The starting design is a 125-residue nanobody that lies across a sheet of strands on its target, the protein ApaG. CDR2 and CDR3 cover the strands and nearby loops, while CDR1 meets a short helix. All structures and binding outcomes here are computed predictions, and none has been measured in an experiment.

The target sequence: MNSTTTQGVTVSVSTSYLSEYSSPNQEHFVFAYRIDIRNHSEYTVKLLRRHWHIYDANGVVREVEGEGVVGQQPTLEPGDAHQYVSGCNLKTGIGKMRGTYLMERVADGRTFEVEIPEFTLVVPFRLN

The starting binder: QVQLVESGGGSVQAGGSLRLSCAASGRTSKIINMAWFRQAPGKERENVAVIDGVFGYTYYAESVKGRFTISRDNAKNTVYLQMNSLKPEDTAVYYCAATLKFSFNPFSPSAYDYWGQGTQVTVSS

Co-folded model of the target and the binder:
Amino acid sequence: MNSTTTQGVTVSVSTSYLSEYSSPNQEHFVFAYRIDIRNHSEYTVKLLRRHWHIYDANGVVREVEGEGVVGQQPTLEPGDAHQYVSGCNLKTGIGKMRGTYLMERVADGRTFEVEIPEFTLVVPFRLN
Amino acid sequence: QVQLVESGGGSVQAGGSLRLSCAASGRTSKIINMAWFRQAPGKERENVAVIDGVFGYTYYAESVKGRFTISRDNAKNTVYLQMNSLKPEDTAVYYCAATLKFSFNPFSPSAYDYWGQGTQVTVSS
């Protein structure tokens, strides 16, 4: 579990390798990531957009940028949390992700970026 | 592949309830997400609810939060949509959809590769 706090908003990430959905002999490694976003600030904030950088050990970098998270733009009052799950695939079984959320303070419309902690995606083949 | 068959549609008075079922067959153990979409006459197809097949997280369109519940019975490979407090604006053809891949936007129709034929829901005032 990796966590980072930006301006009172804490983002925590945990990962899972999904062996049942993966095909290593076809260079297809599927990972899930579960994210908790918790508002410890005094402001009500709305998640507007997310921006990911996805690094595969073969040197390929992908970027994904768009509105919301899994189709949602949650509004978090002070003390609220939002949890979601998503995933990505890699070709090598080793990689990492990092990114940001664009947040809006509802009362005044000011925006700010919240850091998503960098996390690794590694297959646990020794656990077979 | 995956085949999807919806059932449970029909006519109901406003304020009533219906439960839709979507039976999945084929390569069902590989399904990452299942969703319900709907399309009213003259409107674009819109997402209603999504359920993740790995951890069971659910997500809802704002217009149905608190009224609709998506759920899954893995033993029967069936996804349900419990629709309560129905309104005339819920009148639409409801479609079940499935995908074998994670998507960064599972509310988009383009995230889904497999679709049922749809079931009509009509809510009269």

Numbering runs sequentially along each chain, without an antibody scheme. The binder's D52, F55, Y57 and Y59 gather around target V85, and its F102 rests on target L18, V30, A32, S86 and G87. Each step mutates the reference, the best design so far, which at first is this one.

Suppose someone swaps in K30L, D52E and P106V. Would that be an upgrade for binding? No, a large predicted downgrade. In the reference, K30 hydrogen-bonds to the backbone of target E20, D52 touches target V85, and P106 sits against target V70. The variant cannot be placed reliably, so there are no new contacts to show which mutation is responsible. The reference stays.

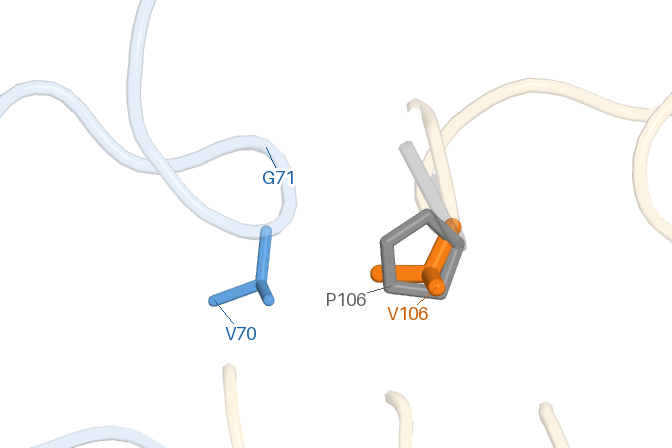
P106V is shown by target V70 and G71, with the variant laid onto the earlier pose, the old side chain gray, the new one orange and target residues blue. Dashes in these pictures mark polar contacts in a single prediction; the discussion ignores those that don't recur across predictions.

What is the binding consequence of K30L with S103P? Predicted binding is greatly reduced, and neither is kept. Leucine gives up the hydrogen bond to target E20 and leans on target Y21, while proline loses a faint contact with target S86. The binder shifts, gaining hydrogen bonds to target Q26 and Y21 but losing some CDR2 packing on target L18, R34 and V85. Proline's restricted backbone may reshape CDR3, though its effect is not isolated.

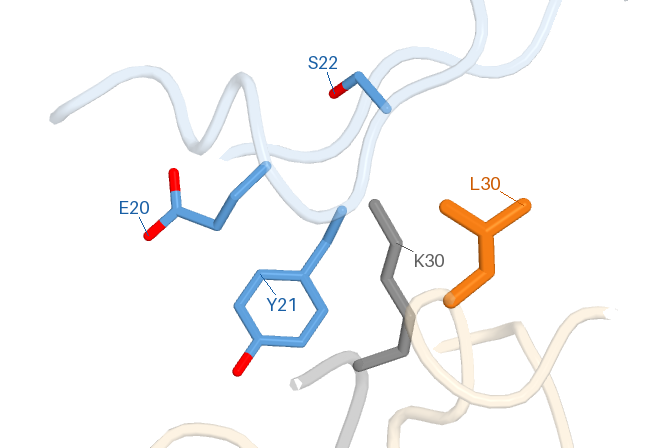
K30L is shown with target E20, Y21 and S22.

Is the variant with S29E and F55Y a stronger binder? Yes, it is predicted to be stronger, and it becomes the reference. Position 29 in CDR1 still only grazes target Y21, and tyrosine covers target A32, R34 and V85 as phenylalanine does. A ring with a hydroxyl could suit this partly polar patch, but the unchanged contacts do not explain the gain.

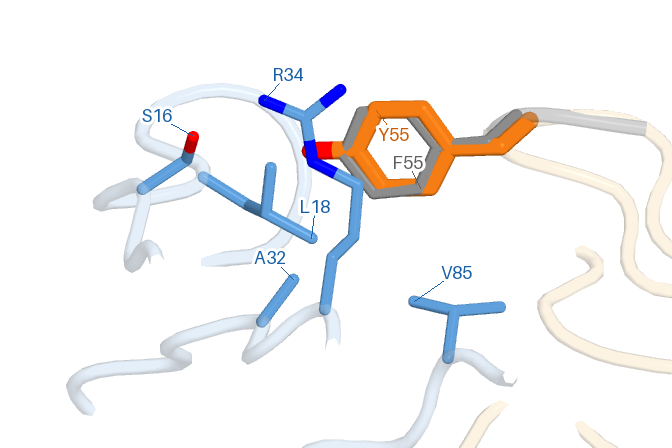
F55Y is shown among target S16, L18, A32, R34 and V85.

Would swapping in I31F, Y55A and F107I be an upgrade? No, the computed result is a steep downgrade, and the reference holds. Alanine reaches target V85 but not A32 or R34, and isoleucine lets go of target G71 and Q72. Position 31 remains marginal. The pose moves and rearranges its hydrogen bonds, plausibly because the smaller side chains at 55 and 107 leave gaps.

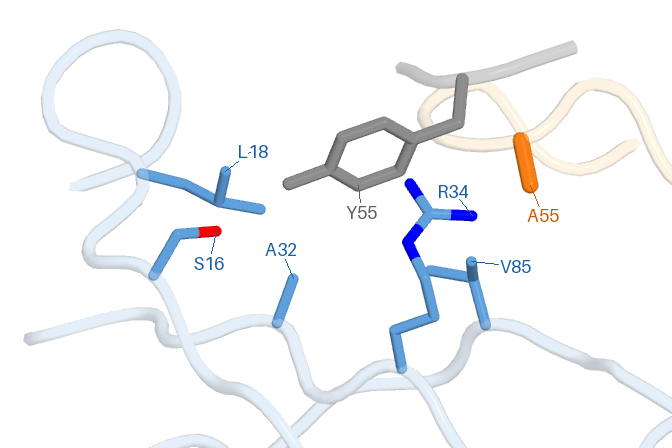
Y55A is shown facing target A32, R34 and V85.

How do F104S and N105Y affect binding? They sharply reduce it in the prediction and are dropped. F104 in CDR3 lies against target W52, I54 and V64, with its backbone hydrogen-bonded to target R50. Serine bonds to target R50 and, backbone to backbone, to G71, but abandons the hydrophobic patch. Y105 only skims the target, as asparagine does, so it probably offers little compensation.

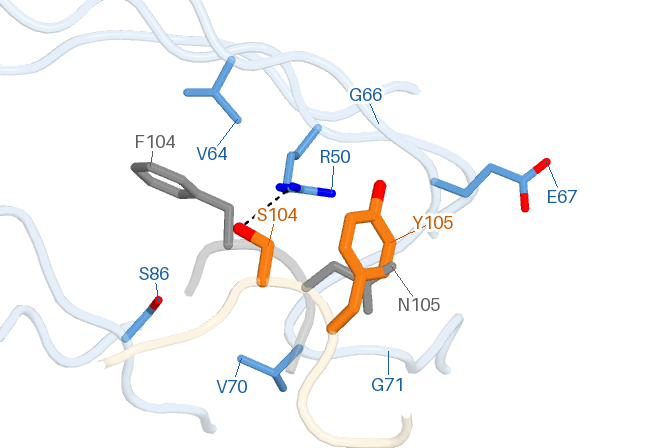
F104S and N105Y are shown near target R50, V64, G66, E67 and G71.

Do V54I and Y55F make a stronger binder? No, a much weaker one is predicted, so the reference is unchanged. Isoleucine keeps valine's contacts with target L18 and Y21. The ring at 55 trades target R34 for S86, and binder F102 loses target A32. Together with the earlier gain involving F55Y, this suggests that the hydroxyl helps, although neither step tests it alone.

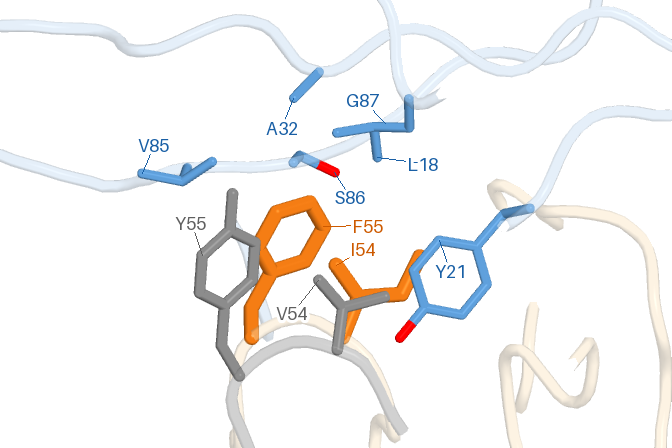
Y55F and V54I are shown by target L18, Y21, A32, V85 and S86, with the old binder laid onto the new pose.

Suppose D52V, F102Y and F107T go in together. Is that an upgrade? No, it is a large modelled downgrade and is set aside. V52 loses target V85, and T107 loses target G71 and Q72. Y102 retains target S86 and G87 and gains a backbone hydrogen bond to N89, but leaves L18, V30 and A32. That nonpolar surface may accommodate a hydroxyl poorly. Binder V54 and Y55 also lose packing.

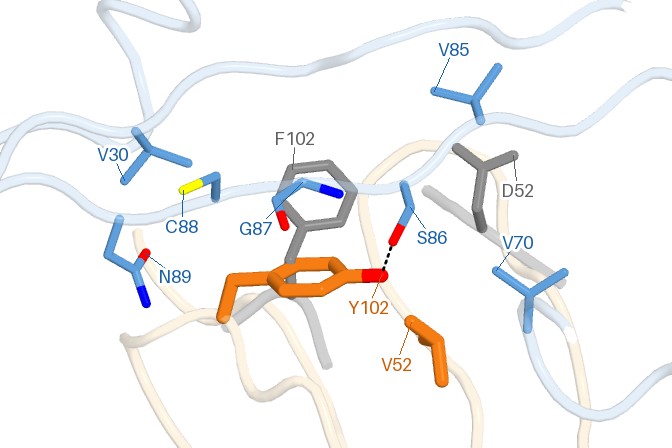
F102Y and D52V are shown with target V30, V85, S86, G87 and N89.

What do Y59I, F104V and F107H do to binding? Expected binding falls a long way, and none is retained. In the reference, Y59 packs against target V70, Q72 and Y84 and hydrogen-bonds to the V85 backbone, which an isoleucine side chain cannot do. The other mutations shrink F104 and make position 107 more polar. Lost packing is a plausible cause, but the variant has no dependable pose to confirm it.

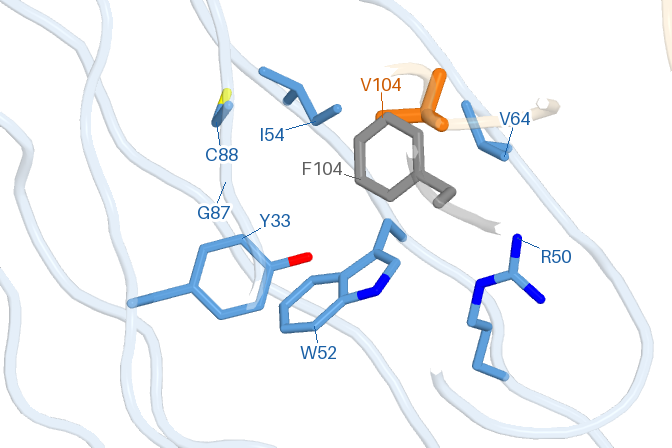
F104V is shown with target R50, W52, I54 and V64.

Is the variant with K30L, V54I and F104E a stronger binder? Yes, stronger by prediction, and all three enter the reference. Glutamate exchanges the hydrophobic contacts at 104 for a salt bridge with target R50. L30 only brushes target E20 and Y21, binder I54 holds target L18 but not Y21, and Y55 loses target A32. Meanwhile, the backbone of binder E29 gains a hydrogen bond to target Y21. Charge pairing is an appealing explanation, but the credit belongs to the set.

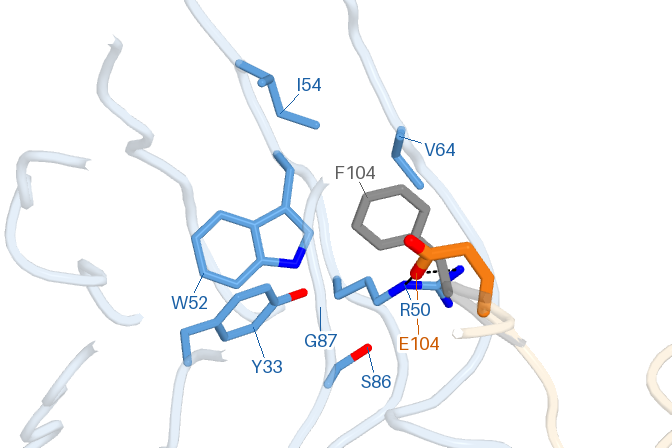
F104E is shown beside target R50, W52, I54 and V64.

Would L30K, I54T, P106L and F107L together be an upgrade? No, a predicted downgrade, which leaves the reference in place. Lysine restores the hydrogen bond to target E20, and L106 adds a backbone hydrogen bond to target V70 while still packing there. However, T54 moves from target L18 to Y21, and L107 keeps target G71 but loses Q72. The lost packing may outweigh the added hydrogen bonds.

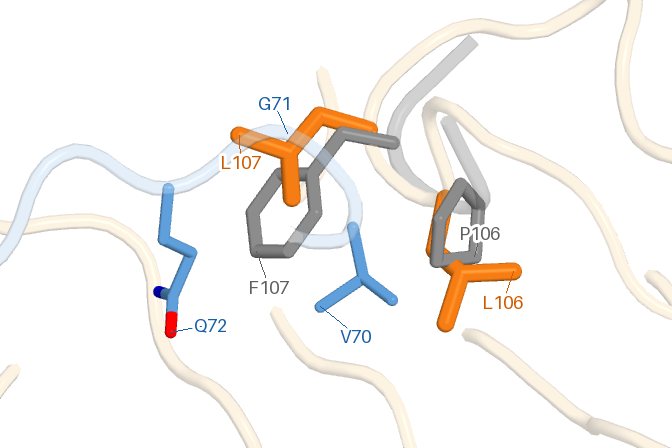
F107L and P106L are shown along target V70, G71 and Q72.

What is the binding consequence of E29S, M34T, F107M and P109V? Predicted binding is enhanced, and this variant becomes the reference. S29 keeps the hydrogen bond to target Y21, which uses the binder's backbone and so needs no glutamate. Flexible methionine covers target G71 and Q72 as phenylalanine does. Positions 34 and 109 make no lasting target contact before or after, so these contacts leave the improvement unexplained.

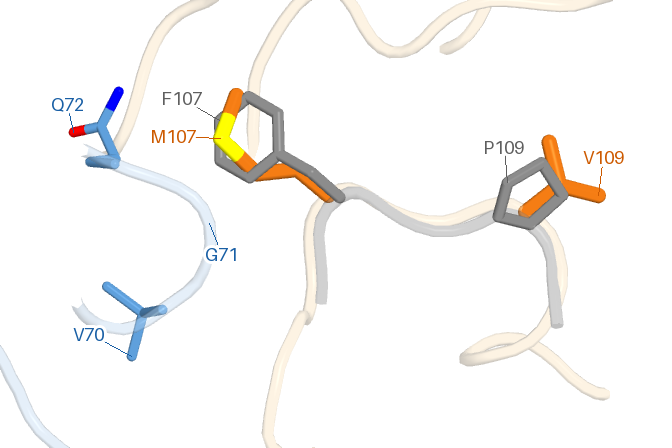
F107M and P109V are shown with target V70, G71 and Q72.

Does the variant with Y57W, Y59H, L100F and E104D bind more strongly? No, it is computed to be far weaker and is discarded. W57 keeps target R34, Q83, Y84 and V85, while F100 loses only a glancing contact. H59 touches target V70 and bonds to Q72, but loses Y84 and the V85 backbone. D104 preserves the salt bridge with target R50 but no longer reaches V64. Shorter reach at 59 and 104 may be the cost.

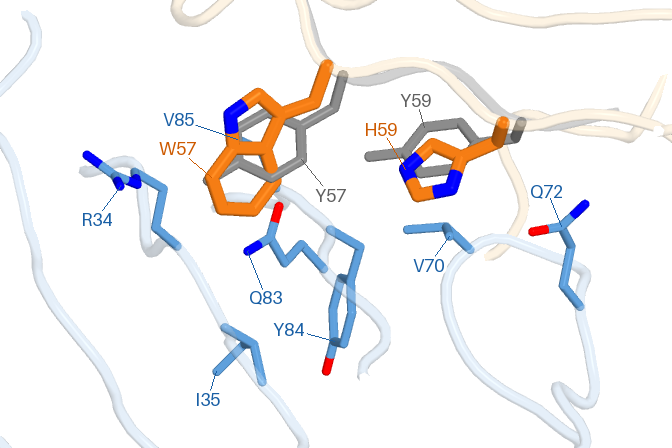
Y57W and Y59H are shown among target R34, V70, Q72, Q83, Y84 and V85.

Suppose someone introduces Y55I and Y57L. Would binding improve? No, the prediction is a large downgrade, and both tyrosines stay. In the current reference, Y55 hydrogen-bonds to target S16 and lies against R34 and V85, of which isoleucine keeps only R34. L57 retains target Q83, Y84 and V85 but loses R34. Packing also loosens at binder I54, E104 and M107, suggesting that the flat rings help seat the wider interface.

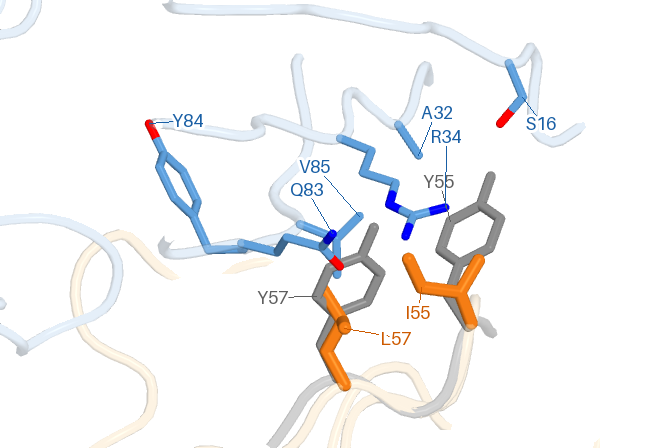
Y57L and Y55I are shown with target S16, R34, Q83, Y84 and V85.

How does binding respond to Y59E with E104Y? Modelled binding is reduced, so the reference stands. E59 still touches target V70 and Q72 but loses Y84 and the hydrogen bond to V85. Y104 packs against target R50 and V64 and gains a backbone hydrogen bond to V70, but a neutral ring cannot make the salt bridge. Either loss could account for the decline.

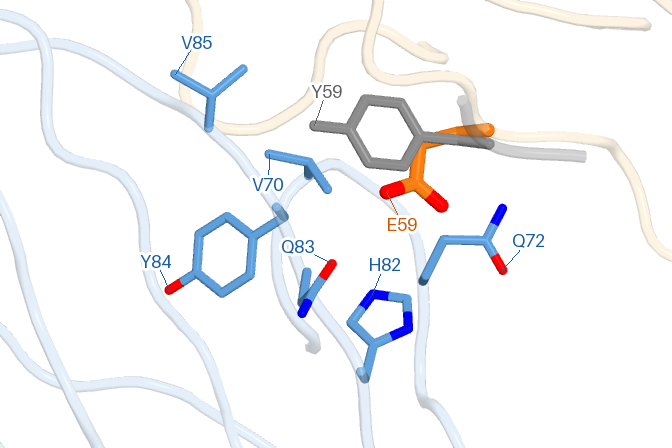
Y59E is shown near target V70, Q72, Y84 and V85.

Is the variant with L30N, I54G, Y55V and L100V a stronger binder? No, it is predicted to be much weaker and is not carried forward. The mutations alter the side chain resting on target E20 and Y21, remove the one on target L18, and take away the ring and hydroxyl at 55. L100 makes little contact to begin with. Too much packing surface is probably gone, though no trustworthy pose emerges.

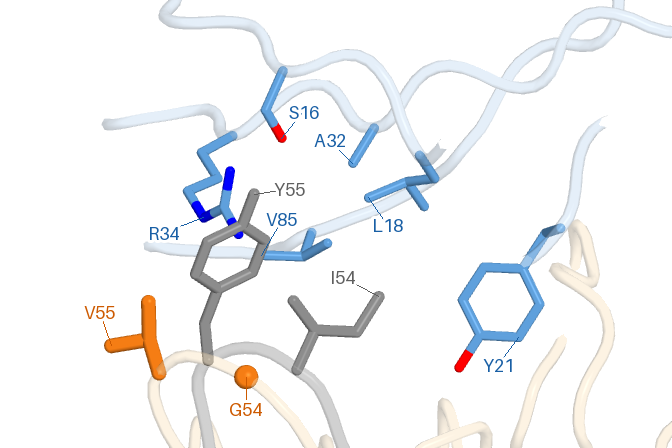
Y55V and I54G are shown with target S16, L18, Y21, R34 and V85.

Would swapping in L30Y and I54W be an upgrade? No, a large computed downgrade, and neither is adopted. Y30 still rests on target E20 and Y21, adding a backbone hydrogen bond to the latter, and W54 still meets target L18. However, binder S29 loses its hydrogen bond to target Y21, and Y55 loses its bond to target S16. The bulkier rings may displace their neighbours.

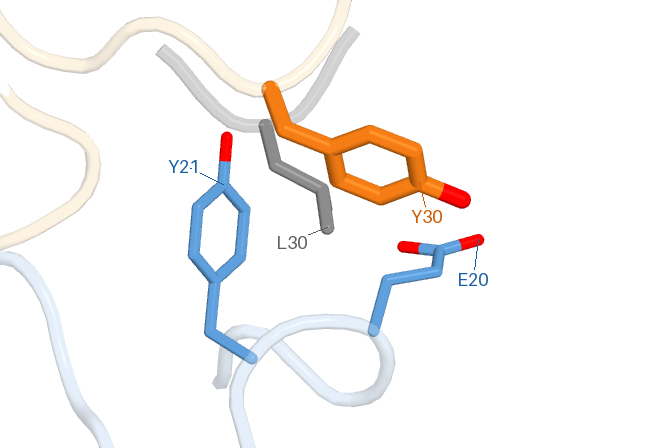
L30Y is shown beside target E20 and Y21.

What do F102I, S103H and E104W mean for binding? It is greatly reduced in the prediction, and the reference remains. I102 keeps target V30 and G87 but loses L18, A32 and S86, while position 103 still only grazes target S86. W104 touches target R50 without the salt bridge or the V64 contact. Reduced coverage at 102 and lost charge at 104 are both plausible causes.

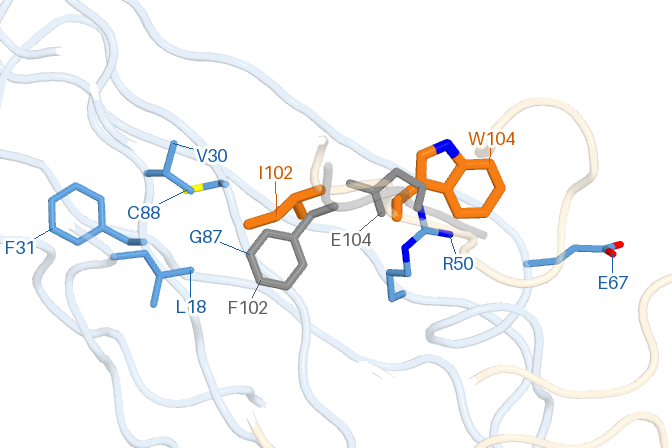
F102I and E104W are shown with target L18, V30, R50 and G87.

The best design overall carries K30L, M34T, V54I, F55Y, F104E, F107M and P109V, with position 29 back at serine. It is predicted to bind far better than the start, with a confidently modelled interface.

Its sequence: QVQLVESGGGSVQAGGSLRLSCAASGRTSLIINTAWFRQAPGKERENVAVIDGIYGYTYYAESVKGRFTISRDNAKNTVYLQMNSLKPEDTAVYYCAATLKFSENPMSVSAYDYWGQGTQVTVSS

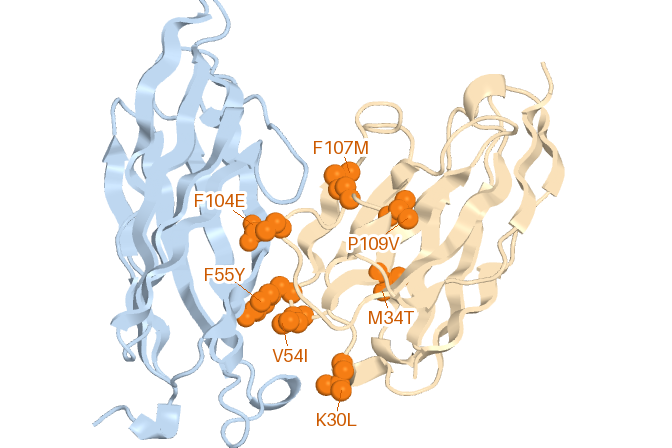
The whole final complex is shown with the target pale blue, the binder pale orange and side chains that differ from the start as orange spheres.

Against ApaG, the predictions favor tyrosines at binder positions 55, 57 and 59. Their rings cover the strands around target R34, Y84 and V85, with Y55 hydrogen-bonding to target S16 and Y59 to the V85 backbone. They also favor phenylalanine at 102 on the nonpolar patch of target L18, V30 and A32, and glutamate at 104, long enough to pair with target R50 while touching V64.

Around this core, the favored design uses medium-sized hydrophobic side chains: L30 on target E20 and Y21, I54 on target L18, P106 on target V70, and M107 on target G71 and Q72. Because every step combines mutations, these preferences are inferences, and K30L and V54I each appear in both gains and losses. With that caution, the predictions argue against stripping the CDR2 rings, replacing F102, putting bulky aromatics at both 30 and 54, or accepting new hydrogen bonds as sufficient payment for lost packing.